Mutating a minibinder against a bacterial 3D domain-containing protein

Target, a bacterial 3D domain-containing protein: MDIVAALTITMTVFFYAPEAGGINGDLIMADGTEARIGYCSCGPRYPFGTVFELLVDMRPFGMPQTYECRDRGGKIGNYTLDLVIRTGDLKEDLRIAREWGKRRVAVRVWQNWEHYVAGQAERDASPSATEEGGYAPALPHR

Starting binder: DELTFTDELTGLRYYLRKAEDSALSLEEFKELLENEYDEDEDEVMYKADGIYAAKIGETEDYEIFTVTVGNSFYYVAYDPKEEILYISYPMIN

All structures and effects on binding described here were computed by a prediction model, and none was measured at the bench.

The starting binder served as the template, the best design so far, and first received Y37W, M45K and A53L. Its Y37 lay against target G74, M45 against target P44 and G77, and A53 grazed target P44. Together, the mutations severely compromised predicted affinity. No reliable complex emerged; burying a lysine's charge against proline and glycine may have contributed.

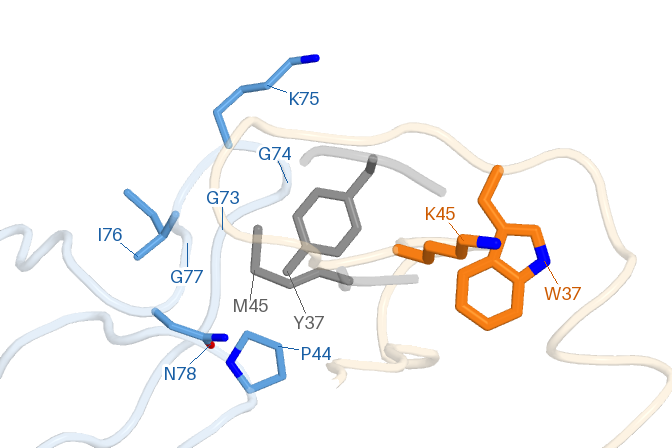
Binder M45K and Y37W near target P44 and G73 to N78, with old side chains gray, new ones orange and target residues blue. Here and below, any dashes link polar atoms that lie close in one sampled model; the description keeps to bonds found in a majority of the models.

The next design combined D7S, Y37I, A54S and N71Y. Binder D7 had formed a salt bridge with target R45, while Y37, A54 and N71 touched target G74, P44 and D31, respectively. According to the model, binding fell sharply. The binder could not be placed with confidence, and the missing charge pair was only one possible cause.

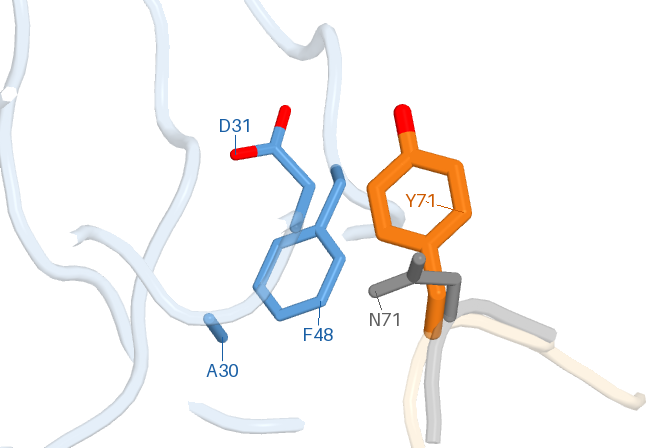
Binder N71Y beside target A30, D31 and F48.

Of L9F, F29M and E82D, only the first changed a contact residue: binder L9, in a loop, rested on target L7, R45 and Y46. Predicted binding improved, and this design became the template. F9 packed against target Y46, V109 and Q111, with a backbone hydrogen bond to Q111. The ring probably filled this largely hydrophobic patch better, although the other two mutations, still without steady contacts, may have helped.

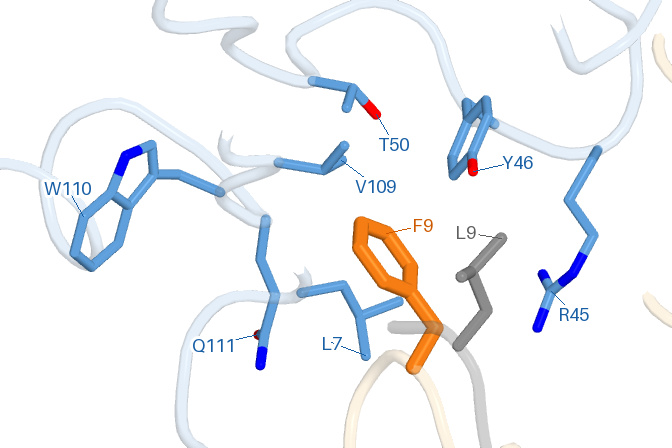
Binder L9F among target L7, R45, Y46, V109 and Q111.

M45V came alone, shortening a third-strand side chain that now reached target P44, G77 and N78. With valine in place, the target was predicted to be engaged better, and the mutation was carried forward. V45 touched only target P44, while binder E43 picked up target G77. A compact, beta-branched residue suits a strand and may have let the neighbouring loop settle against the target.

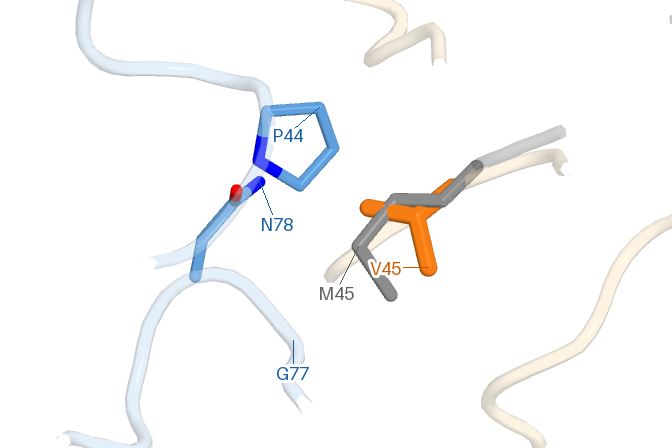
Binder M45V with target P44, G77 and N78.

E43G, K47Y, A54G and N93Q followed. Binder E43 had lain along target G77 to Y79, hydrogen bonding to the N78 backbone; K47 touched target G74, A54 target P44 and R45, and N93 target F48. The prediction was for weaker binding than the template's. Y47 and Q93 kept their partners, but both glycines merely brushed the target. Binder V45 gained target G77, while Y37 lost a hydrogen bond to the target I76 backbone. Stripping away side chains plausibly loosened the fit.

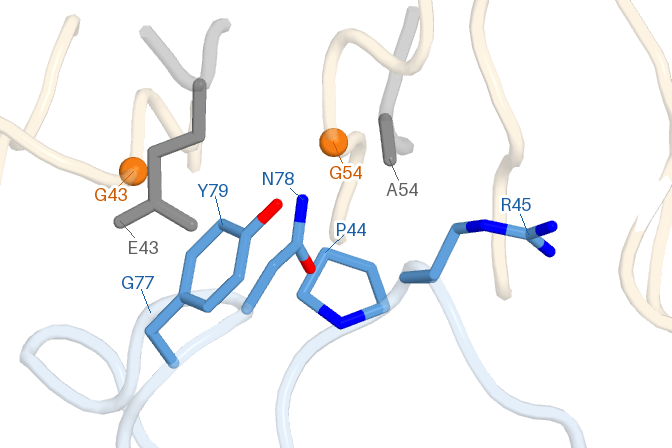
Binder E43G and A54G near target P44, R45, N78 and Y79.

Another design carried A53V, T68R, N71F and N93D. Binder T68, on the fifth strand, packed on target F48 and hydrogen bonded to target R72; A53 skimmed target P44, N71 met target D31 and N93 target F48. Introduced together, these gave much poorer predicted affinity. No dependable pose remained, perhaps partly because an arginine would crowd and repel target R72.

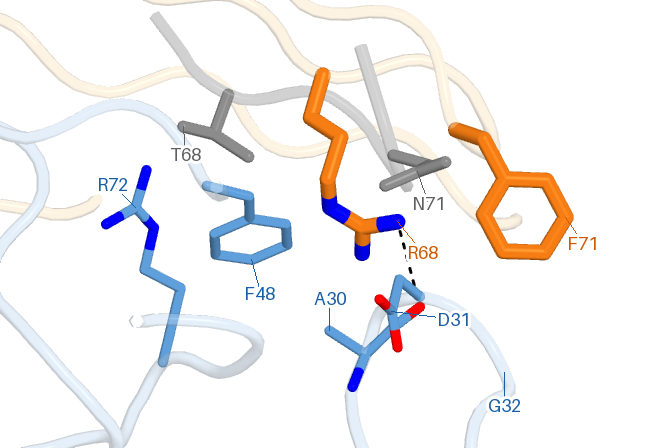
Binder T68R and N71F near target D31, F48 and R72.

T4V, F9N and T68S changed a binder residue without steady contacts, the ring on target Y46 and V109, and the threonine at target F48 and R72. The model indicated a large drop in binding. It found no convincing complex. Asparagine would cover the hydrophobic patch poorly and serine lacks threonine's methyl, so either could have mattered.

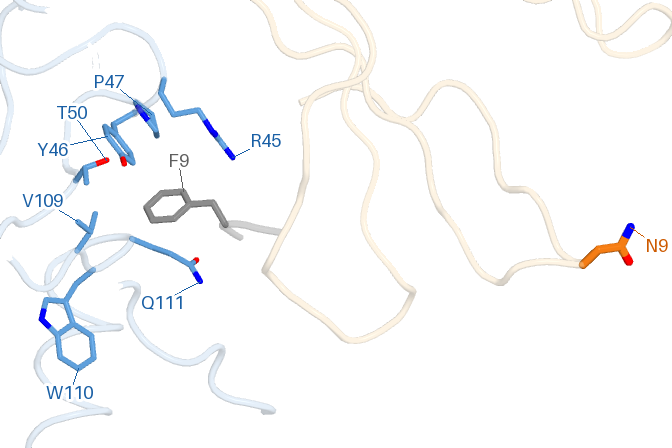
Binder F9N, overlaid on the template's pose, near target Y46, V109 and Q111.

K18R, V44G, V69I and S88T all altered binder positions with no steady hold on the target. Computed binding improved, making this the new template. The new residues made no steady contacts either, so the gain had no direct explanation at the interface.

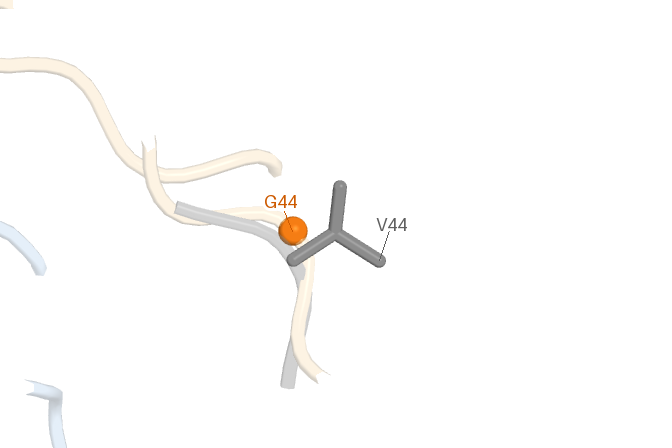
Binder V44G, with no target residue close enough to draw.

A23P changed a binder loop residue that also lacked steady contacts. With proline in place, the target was predicted to be engaged about as well, and the template was kept. P23 stayed off the interface, and a new hydrogen bond from binder D38 to the target G77 backbone brought no evident benefit.

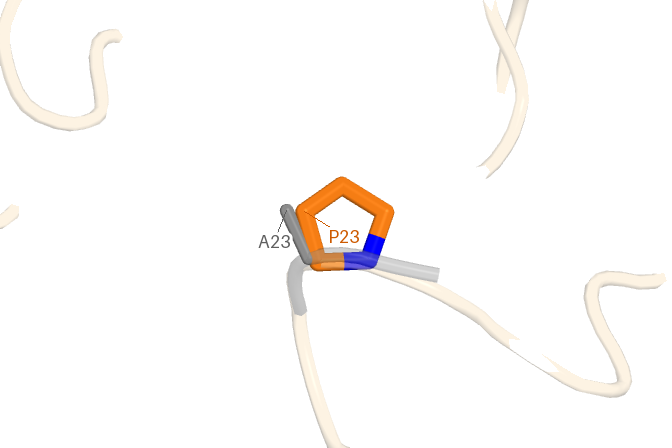
Binder A23P, with no target residue within drawing range.

D7G, F9Y and E43S altered the binder's partners for target R45, the Y46 patch and Y79, respectively. Predicted binding was far weaker. The pose shifted: G7 and S43 held no steady contacts, Y9 lay on target L7 and Y46 without V109 or Q111, and binder Y37 no longer packed on target I76. The lost salt bridge and the added hydroxyl were both plausible causes.

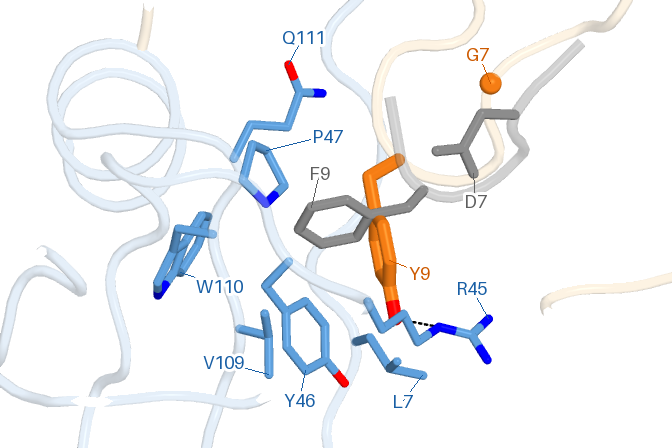
Binder F9Y and D7G near target L7, R45, Y46, V109 and Q111.

V45I, Y52W and N71K enlarged the binder residues touching target P44, R72 and D31, respectively. The set badly compromised computed affinity. Each new residue kept its partner, even offering target D31 a positive charge, but binder Y37 lost its packing and hydrogen bond with target I76, and E43 left target Y79. Extra bulk may have levered those binder residues away.

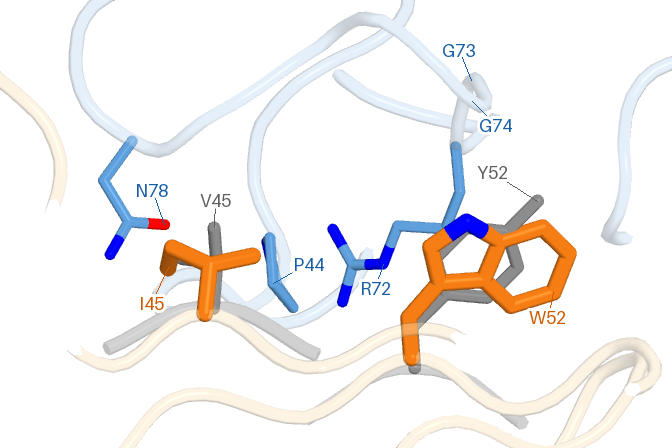
Binder Y52W and V45I near target P44, R72 and N78.

Next came D7S, Y37H, E43G and G70L. Binder Y37 now covered target G74 to I76 and hydrogen bonded to the I76 backbone, D7 paired with target R45, E43 touched target Y79, and G70 grazed target A30 and F48. According to the model, binding decreased steeply. No credible pose survived, and with several contacts disturbed at once, no single mutation could be blamed.

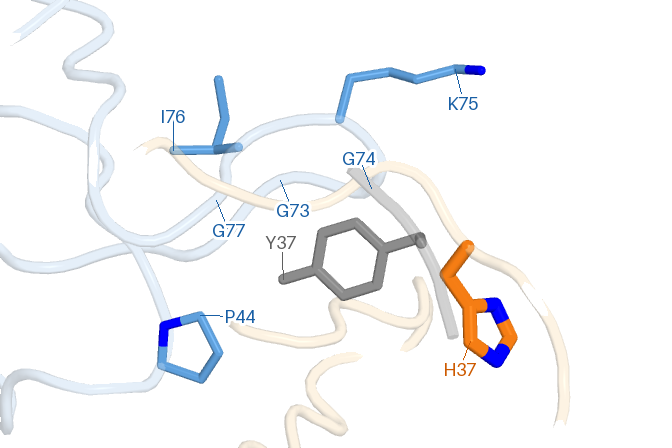
Binder Y37H, overlaid on the template's pose, beside target G73 to G77.

D42E lengthened an acidic binder loop residue that had no steady contact. Predicted binding held roughly level, so the template stayed. E42 only just reached target Y79, presumably too lightly to matter.

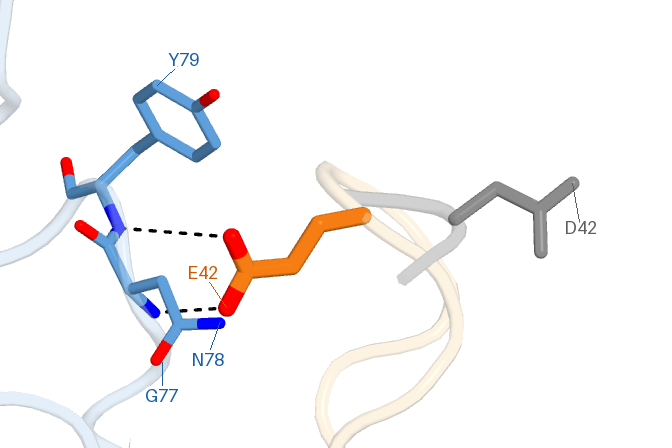
Binder D42E near target G77, N78 and Y79.

E43I, V45S and T68D replaced the binder residues on target Y79, on P44, and on F48 and R72, respectively. With these in place, modelled engagement was far worse. The complex was too uncertain to read. Aspartate might in principle pair with target R72, but both it and serine gave up nonpolar packing surface.

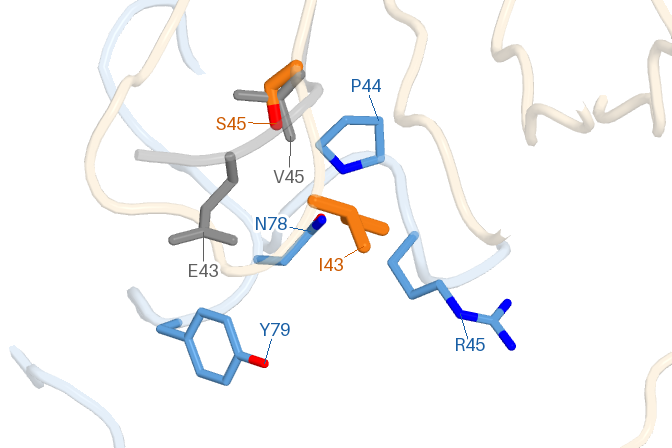
Binder E43I and V45S, overlaid on the template's pose, near target P44, R45, N78 and Y79.

E8L, F9Y, E43K and A54F were tried together. Binder E8 had brushed target V4, F9 occupied the target's Y46 patch, E43 met target Y79, and A54 sat against target P44 and R45. The prediction was for much weaker binding. No trustworthy pose resulted; a phenyl ring may not fit alanine's space, though the charge reversal and other changes could also have hurt.

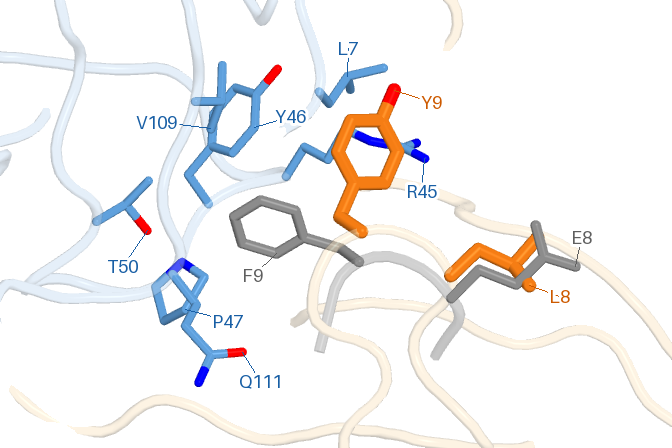
Binder F9Y and E8L near target L7, Y46, V109 and Q111.

K47N changed only the third-strand binder lysine that packed on target G74. This mutation greatly compromised predicted affinity. The model no longer placed the binder confidently. Since tyrosine had preserved this contact, albeit in a weaker design, reach probably mattered more than charge, and asparagine is also a poor strand former.

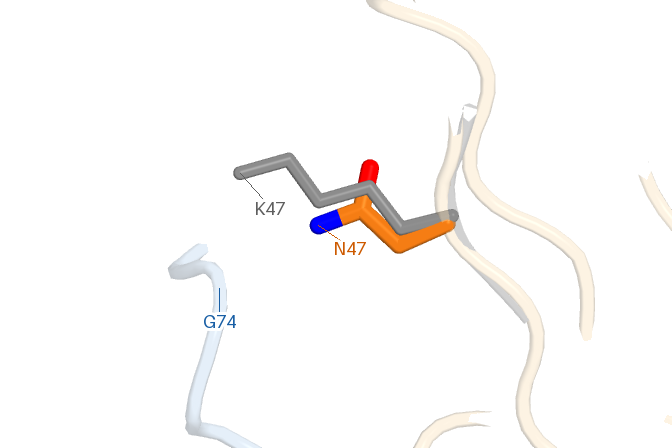
Binder K47N, overlaid on the template's pose, beside target G74.

The best design overall carried L9F, K18R, F29M, V44G, M45V, V69I, E82D and S88T. It had a confidently modelled interface and was predicted to bind far better than the starting binder.

Final binder: DELTFTDEFTGLRYYLRRAEDSALSLEEMKELLENEYDEDEDEGVYKADGIYAAKIGETEDYEIFTVTIGNSFYYVAYDPKDEILYITYPMIN

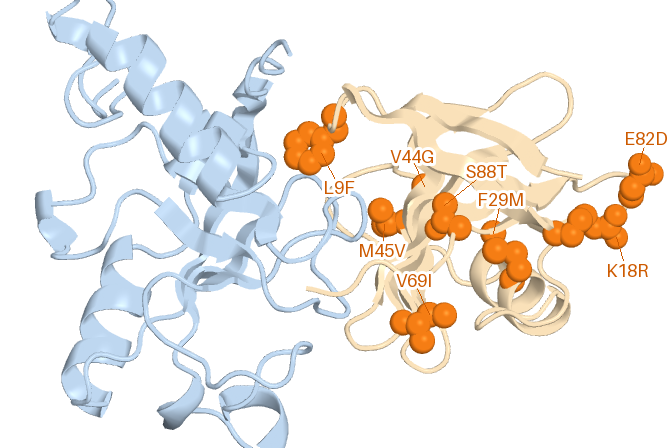
The final complex, with the target pale blue, the binder pale orange and side chains differing from the start as orange spheres.

For this target, the predictions favor a binder that cradles the P44 to F48 loop and grips the R72 to Y79 loop. The clearest preferences, from single mutations, were compact valine over methionine at binder position 45, against target P44, and long lysine over asparagine at 47, against target G74.

Less directly, they favor phenylalanine at binder position 9 for target Y46 and V109, aspartate at 7 for target R45, tyrosine at 37 for target G74 to I76, and glutamate at 43 for target Y79. They also favor small alanine at 54 against target P44, threonine at 68 between target F48 and R72, and asparagine at 71 by target D31. Binder T10 and T66, which hydrogen bonded to the target, and I56 and F73, which packed on it, were never varied.

The changes to avoid appear to be removing the charge at binder position 7, making 9 or 45 polar, shortening 47, and adding bulk at 52, 54 or 68. Most of these came only in combination with other mutations, so their individual costs remain uncertain.